Ranking antibody variants against a YugN-like protein

The target is a YugN-like family protein from Paenibacillus, possibly a single domain of it. Its site combines strands, their neighboring loops and the end of the last helix. The binder is an antibody Fv, with VH and VL each numbered sequentially.

Target sequence: MIIENTGLNGVQSELFHLDESAEKLGFVRWQWEYYRATYDLKLEDKATNSEYFLRINTRAVEGKLESPHAVLAIEAVYIGRATFPHGMEYESPVPQPILNTATQRLQQLKQLLD

Starting Fv: VH: QVQLQESGPGLVKPSETLSLTCTVSGFSISDNAFHWVRQAPGKGLEWLGVITSDGVTSYNTPFTSRLTISVDTSKNQFSLKLSSVTAADTAVYYCARRVDMVLDHWGQGTLVTVSS VL: EIVLTQSPDFQSVTPKEKVTITCRASQSIGSKLHWYQQKPDQSPKLLIKHGSKLESGIPSRFSGSGSGTDFTLTINSLEAEDAATYYCQQSRYWPPTFGQGTKLEIK

In silico complex, binder last:
């Protein structure tokens, strides 16, 4: 599902600062192209023995992802059930405890980027 | 010390292309981003776009169809072209360096007048 | 895109007065608000970055405060050389945007 009204959509940050901030919160950056990346946080629900990804999609607005001085803008935030190897599906509902944790981490990220 | 210097023709006819060059001295441009900002006479500042030394650009939405920014690293220069100009494009044009998300060094600016 | 609204548009001031200029953002920009000074016939010059950080070489009579949507530039004891137009600029959201400017004139 798309998580809306996070205050993160459109936020820009230098790549170095975004990486550092996201890493503090447990996100891992995946880079598919020179100009696009995602930041993924794996969330485990032990009650259902299921895993979820909180995914932040970004686009370079200055430079390339090779440069620490590149600037990324956040385009969208997604959450869904993890599928092998790095996919998500949206048919399964997201447990409320997982959604609460995801929301808390997004607020923490927003503050680190302030 | 970082210095930026805009250069180009001061007068451009309507419908033609405005062409400017920013020459950077005091360091290589290889690790920096450079912005173009303009100011119509008696008006505020308007952000146009940005380029990095590897040639990657981003343009402000109103200018995406008319604006081209390019870089020549061998000359430590970057350039602006604005096509199909009208009197509304009369302005002082500034180049500026971005560091730490701020524009910390600006050129002295060059006035371009669009007139018949 | 983020609209920055400055107040006042212009102000006539006397030397040694305390002068306050405001900048209001259309939505929260955290601390990512910067102030520039533009003297007549000159290019803009960075004064304050990230809401309150004074740029090296700028006199200590200049200060910045605020976060979120409301920001203030203060000149604690105005000098004649401070006659200029002052612009705020935000870097929180793409594209970067500027306020409309505040012109200070000396009486």
């Amino acid at each position: 599902m798309i998580i809306e009204n996070t205050g993160l959509n459109g936020v820009q940050s230098e790549l170095f600062h975004l990486d550092e901030s996201a890493e503090k919160l447990g996100f891992v950056r995946w880079q598919w192209e020179y100009y696009r990346a995602t930041y993924d946080l794996k969330l485990e629900d032990k009650a259902t023995n299921s895993e979820y990804f909180l995914r932040i999609n970004t686009r370079a607005v200055e430079g390339k992802l090779e440069s620490p001085h590149a600037v990324l803008a956040i385009e969208a935030v997604y959450i869904g059930r993890a599928t092998f190897p790095h996919g998500m599906e949206y048919e399964s509902p997201v447990p409320q405890p997982i959604l609460n944790t995801a929301t808390q981490r997004l607020q923490q990220l927003k503050q680190l980027l302030d | 010390q970082v210095q930026l210097q805009e250069s180009g023709p001061g007068l451009v006819k309507p419908s033609e292309t405005l062409s400017l060059t920013c020459t950077v001295s005091g360091f290589s441009i290889s690790d920096n981003a450079f912005h173009w900002v303009r100011q119509a006479p008696g008006k505020g500042l308007e952000w146009l776009g940005v380029i990095t030394s590897d040639g990657v650009t981003s343009y402000n939405t109103p200018f995406t169809s008319r604006l081209t920014i390019s870089v020549d690293t061998s000359k430590n220069q970057f350039s602006l072209k604005l096509s199909s100009v009208t009197a509304a494009d009369t302005a002082v044009y500034y180049c500026a360096r971005r560091v730490d998300m701020v524009l910390d060094h600006w050129g002295q600016g060059t006035l371009v007048t669009v007139s018949s | 895109e983020i609209v920055l609204t400055q107040s006042p548009d212009f102000q006539s001031v006397t030397p040694k007065e305390k002068v306050t200029i405001t900048c209001r953002a259309s939505q929260s920009i955290g601390s990512k608000l910067h102030w520039y000074q533009q003297k007549p016939d000159q290019s803009p010059k960075l004064l304050i970055k990230h809401g309150s950080k004074l740029e090296s070489g700028i006199p200590s009579r200049f200060s910045g405060s605020g976060s979120g949507t409301d920001f203030t530039l203060t000149i604690n004891s105005l000098e004649a050389e401070d006659a200029a137009t002052y612009y705020c600029q935000q870097s929180r959201y793409w594209p970067p945007t500027f306020g409309q400017g505040t012109k200070l004139e000396i009486k």

VH initially faces target E14 and the stretch from V61 to K64, while VL lies along target G10 to Q12 and reaches D114. Nothing here is measured in an experiment: structures and binding effects alike are computational predictions. Each variant is built on, and compared with, the best design so far, called the parent sequence.

Variant 1. VH R98D replaces a CDR-H3 arginine that forms salt bridges with target E14 and E62 and hydrogen bonds to the backbone of target H69. Predicted affinity falls sharply. The variant has no reliable modelled pose, but the likely problem is charge: a short, negative side chain now sits where a long, positive one paired with two glutamates.

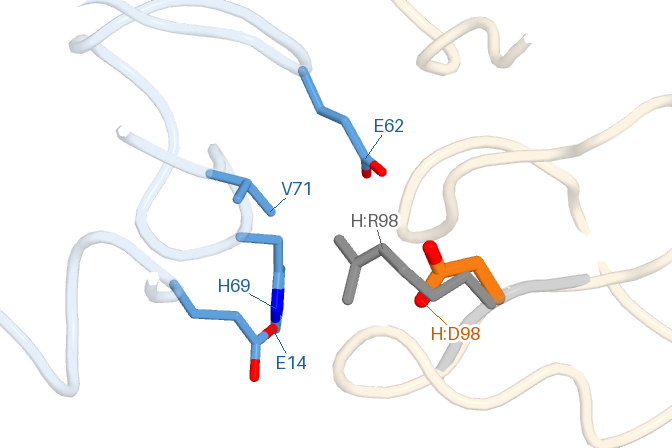
VH R98D overlaid on the parent pose near target E14, E62, H69 and V71, with the old side chain gray, the new one orange and target residues blue. Throughout, dashed lines are the polar contacts of just the one model drawn; the text follows the consensus of the predictions, so the two can differ.

Variant 2. VL S31K and VL S91Q change two serines, the first grazing target D114 and the second hydrogen bonding through its backbone to target Q12. The pair ranks much lower. Its placement is too uncertain to read contacts from. Glutamine could in principle keep a backbone bond, so crowding is a possible cause, though either edit could be responsible.

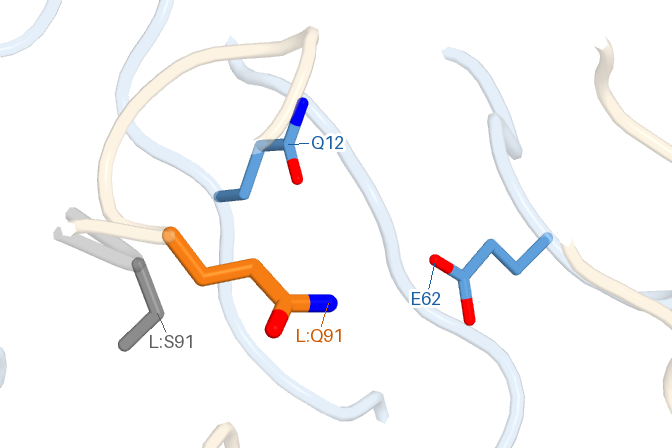
VL S91Q with target Q12 and E62.

Variant 3. VH V50I adds one carbon to a CDR-H2 valine that rests against target E62. The edit is computed to be unfavorable. No dependable pose emerges, but the space beside E62 may be too tight for isoleucine.

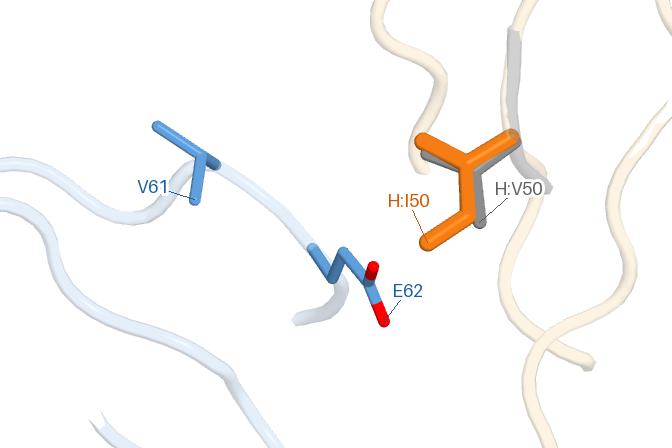
VH V50I placed on the parent pose, beside target V61 and E62.

Variant 4. VH D31S comes with VL R92L. The aspartate only brushes target H69. The arginine lies against target V11 and D114, forms a salt bridge with D114, hydrogen bonds to the L113 backbone and pairs backbone to backbone with Q12. Predicted affinity rises, and both edits enter the parent sequence. VH S31 makes no lasting contact. VL L92 keeps the V11 packing and Q12 bond, while VL K32 now meets target D114 and bonds to its backbone. Leucine plausibly suits the nonpolar V11 while the lysine takes over at D114, but neither edit is tested alone.

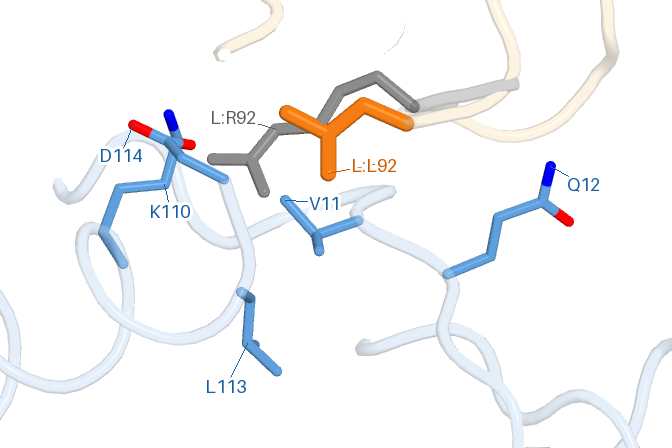
VL R92L among target V11, Q12, K110, L113 and D114.

Variant 5. VL G30D and VL W94D introduce two aspartates. The glycine has only marginal contact with target D114, whereas the tryptophan sits against target Q12 and V61 and shares a backbone hydrogen bond with G10. The modelled interaction gets much weaker, and the Fv cannot be placed with confidence. Losing the broad aromatic surface is a likely cost, and an acid near D114 may add repulsion.

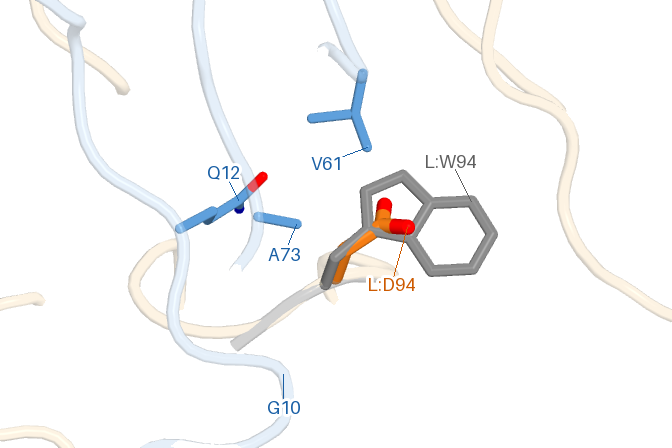
VL W94D overlaid on the parent pose, with target G10, Q12, V61 and A73.

Variant 6. VL G30Y puts a ring at the glycine beside target D114, and VL S91N enlarges the serine whose backbone bonds to target Q12. Together they are computed to be strongly unfavorable. Added bulk at either position could be the reason, although there is no trustworthy pose to confirm it.

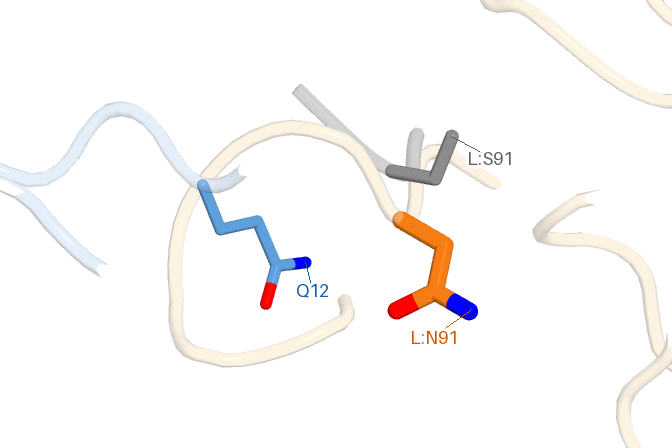
VL S91N set on the parent pose next to target Q12.

Variant 7. VH M101N replaces a CDR-H3 methionine nestled against target Q12, E14 and V71, while VL G30H changes the glycine that skims target D114. Predicted affinity decreases steeply, and the new contacts are unresolved. Asparagine is shorter and more polar than methionine and probably covers V71 poorly, but the histidine may also contribute.

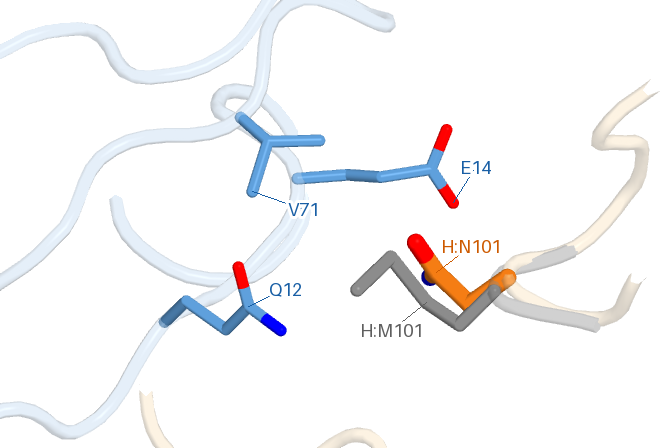
VH M101N superimposed on the parent pose, with target Q12, E14 and V71.

Variant 8. VH S31D restores the starting aspartate at a position with no stable target contact, and VH A33S adds a hydroxyl to an alanine that just reaches target E62. This variant ranks higher and becomes the parent sequence. VH S33 hydrogen bonds to E62, joining VH H35 and R98 around that carboxylate, while VH D31 still makes no steady contact. Elsewhere, VL Y93 gains packing against target N9. The new hydrogen bond is the most visible explanation, though the two edits' effects cannot be separated.

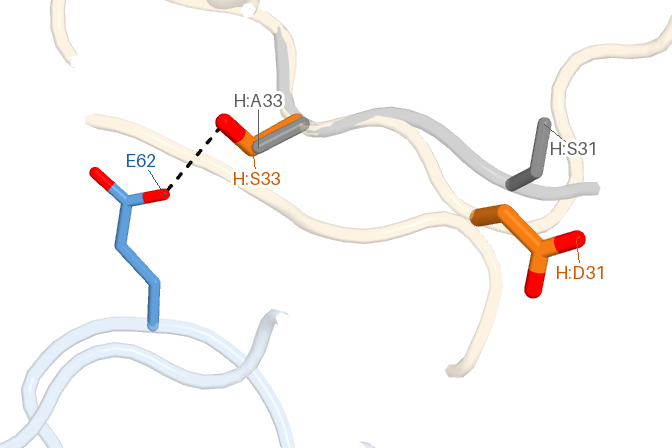
VH A33S and VH S31D, shown with target E62.

Variant 9. VL S91N now appears alone, at the serine whose backbone bonds to target Q12. The modelled interaction gets weaker. Asparagine keeps that same bond, so the contacts do not explain the loss. The result does fit variants 2 and 6 in suggesting that this position prefers a small side chain.

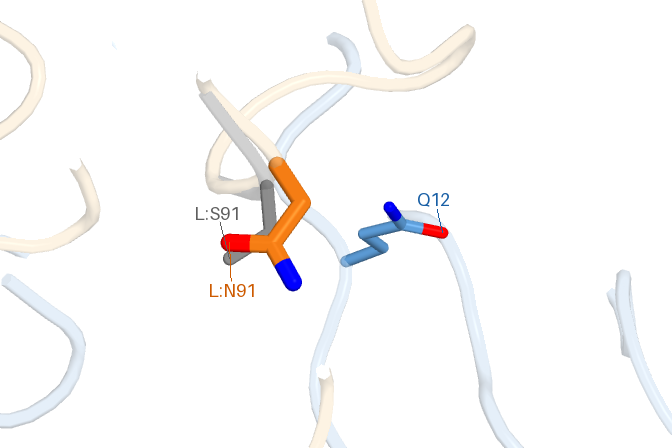
VL S91N beside target Q12.

Variant 10. VH D54T removes an acid at the fringe of target G63 and K64, and VL G30R replaces the glycine bordering target D114. Predicted affinity falls a long way, with no well-defined pose. The aspartate may offer a loose attraction to K64, or VL position 30 may not accommodate arginine despite the opposite charge nearby.

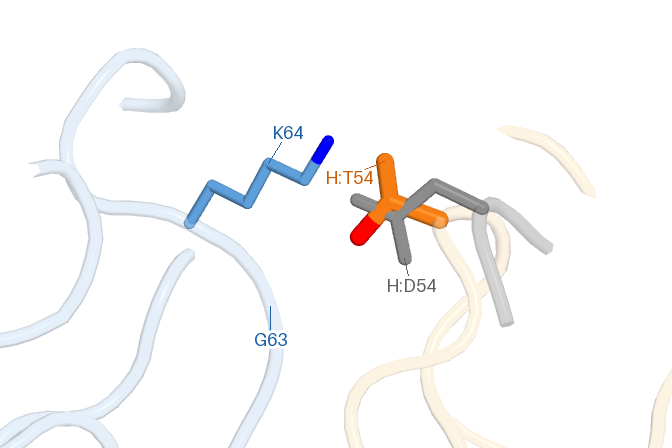
VH D54T placed on the parent pose near target G63 and K64.

Variant 11. VL P96T changes a CDR-L3 proline that has no consistent contact with the target. Predicted affinity increases, and the edit is carried into the parent sequence. Threonine only brushes target Q12, which hardly accounts for the gain. Replacing the rigid proline may let the loop settle better against the target strand.

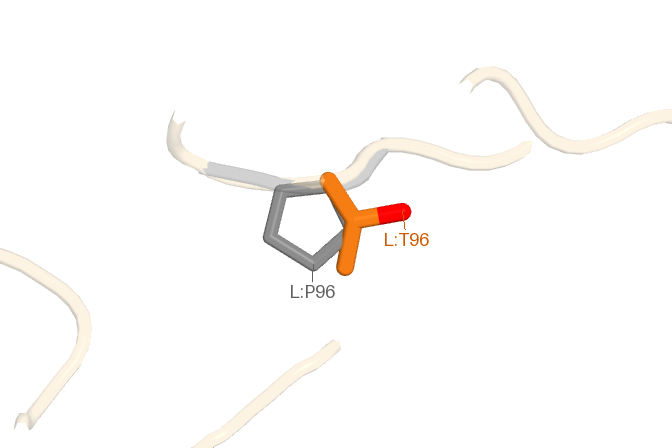
VL P96T, with no target residue close enough to be drawn.

Variant 12. VH R98A trims the arginine that bridges target E14 and E62, and VL G30A adds a methyl group to the glycine near target D114. The combination ranks far lower and yields no convincing pose. Alanine cannot form either salt bridge, which is a likely cause given variant 1, though the VL edit may carry its own cost.

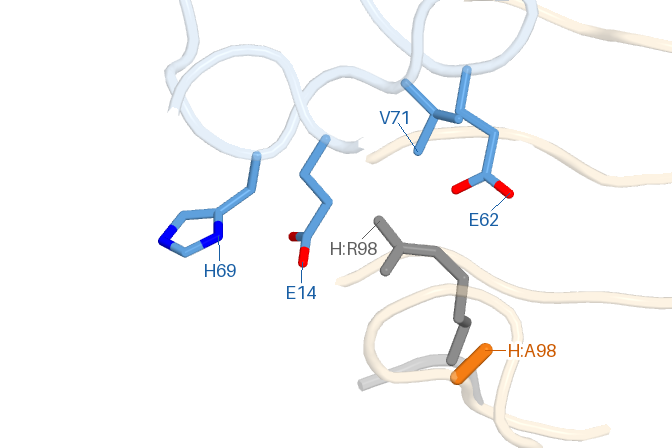
VH R98A overlaid on the parent pose, with target E14, E62, H69 and V71.

Variant 13. VL K32R exchanges one positive residue for another where the lysine leans on target D114 and bonds to its backbone. Predicted affinity is essentially unchanged, so the parent sequence keeps lysine. Arginine preserves those contacts and adds a hydrogen bond to the backbone of target L113. Either long, basic side chain seems to serve, and the extra bond brings no clear advantage.

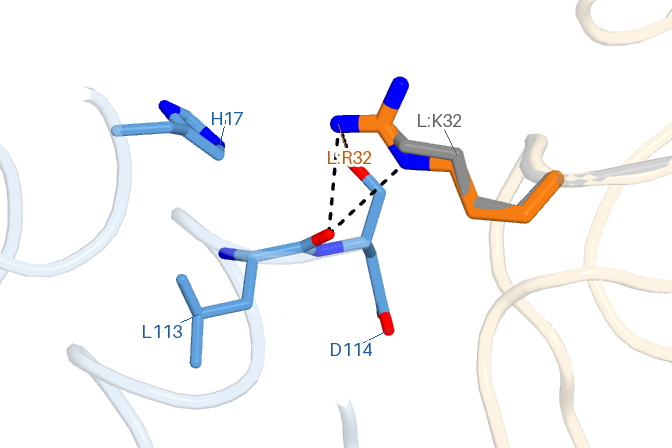
VL K32R with target H17, L113 and D114.

Variant 14. VL K32Y replaces that same lysine at target D114. It is paired with VL Y93F, which removes the hydroxyl from a tyrosine that lies across target G7, N9, G10 and V11 and bonds to the G7 backbone. The modelled interaction gets far weaker, leaving the pose uncertain. Phenylalanine keeps the ring but cannot make a hydroxyl's hydrogen bond, and tyrosine at position 32 gives up the positive charge. Either loss could matter.

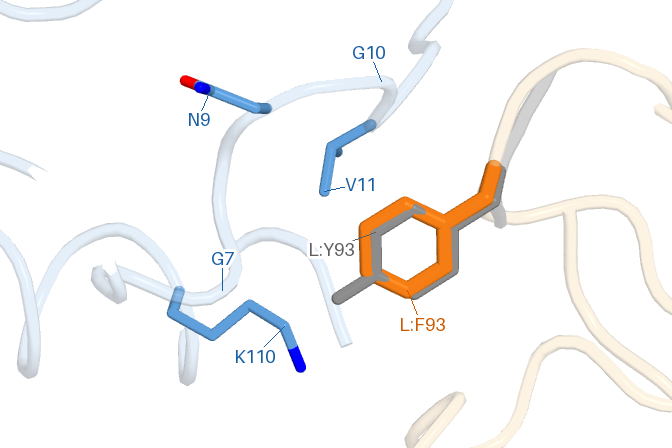
VL Y93F set on the parent pose, with target G7, N9, G10, V11 and K110.

Variant 15. VH M101N shortens the methionine covering target Q12, E14 and V71, while VL L92D replaces the leucine that touches target V11 and shares a backbone bond with Q12. The pair is computed to be highly unfavorable. VH N101 merely grazes E14. VL D92 keeps the backbone bond and gains a salt bridge to target K110, but loses the V11 packing and brings its negative charge close to D114. VL S28, G30 and K32 pick up hydrogen bonds around the helix end, and VH D100 no longer sits close to the like-charged target E14. However, VH H35 loses its bond to target E62, and VH R98 its bond to target H69. The polar gains apparently do not repay the lost packing and disturbed VH contacts.

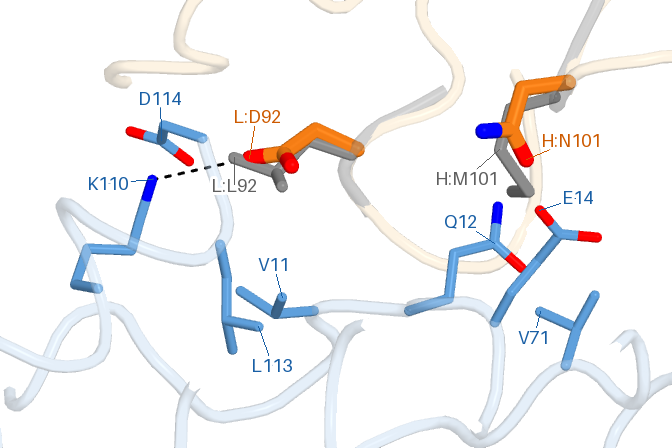
VL L92D and VH M101N among target V11, Q12, E14, V71, K110, L113 and D114.

The best design overall is variant 11, which differs from the start by VH A33S, VL R92L and VL P96T. It ranks far higher than the starting Fv, and its interface is predicted with confidence.

Final Fv: VH: QVQLQESGPGLVKPSETLSLTCTVSGFSISDNSFHWVRQAPGKGLEWLGVITSDGVTSYNTPFTSRLTISVDTSKNQFSLKLSSVTAADTAVYYCARRVDMVLDHWGQGTLVTVSS VL: EIVLTQSPDFQSVTPKEKVTITCRASQSIGSKLHWYQQKPDQSPKLLIKHGSKLESGIPSRFSGSGSGTDFTLTINSLEAEDAATYYCQQSLYWPTTFGQGTKLEIK

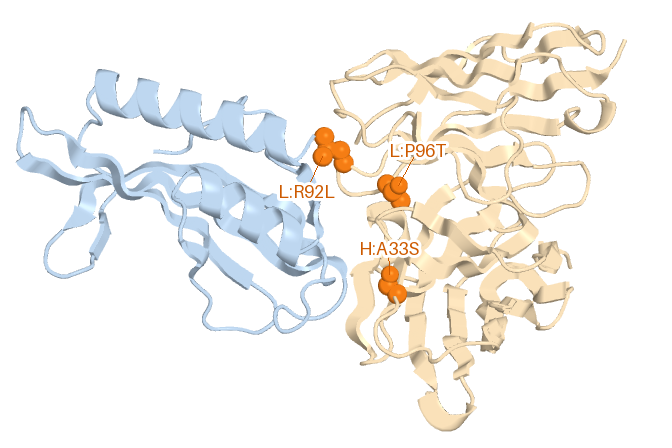
The whole final complex, with the target pale blue, the binder pale orange and the side chains that differ from the start as orange spheres.

On the VH side, the predictions favor positive charge and hydrogen bond donors facing the target's glutamates. VH R98 reaches both E14 and E62, with VH S33 and H35 also bonding to E62. Around them, the favored design has a compact valine at VH 50, VH T52, V56 and S58 along target V61 to K64, and a long, nonpolar methionine at VH 101 over target V71.

On the VL side, they favor a CDR-L3 that follows target G10 to Q12 through backbone hydrogen bonds. It carries a small serine at 91, leucine at 92 against target V11, tyrosine at 93, tryptophan at 94 against target V61, and threonine in preference to proline at 96. Lysine or arginine at VL 32 suits target D114.

The clearest things to avoid, from single edits, are an acid at VH 98, isoleucine at VH 50 and asparagine at VL 91. Paired edits also argue, less directly, against short polar residues at VH 101, VL 92 or VL 94, and against replacing VL G30. An added hydrogen bond or salt bridge does not guarantee higher predicted affinity here, especially when packing is lost along with it.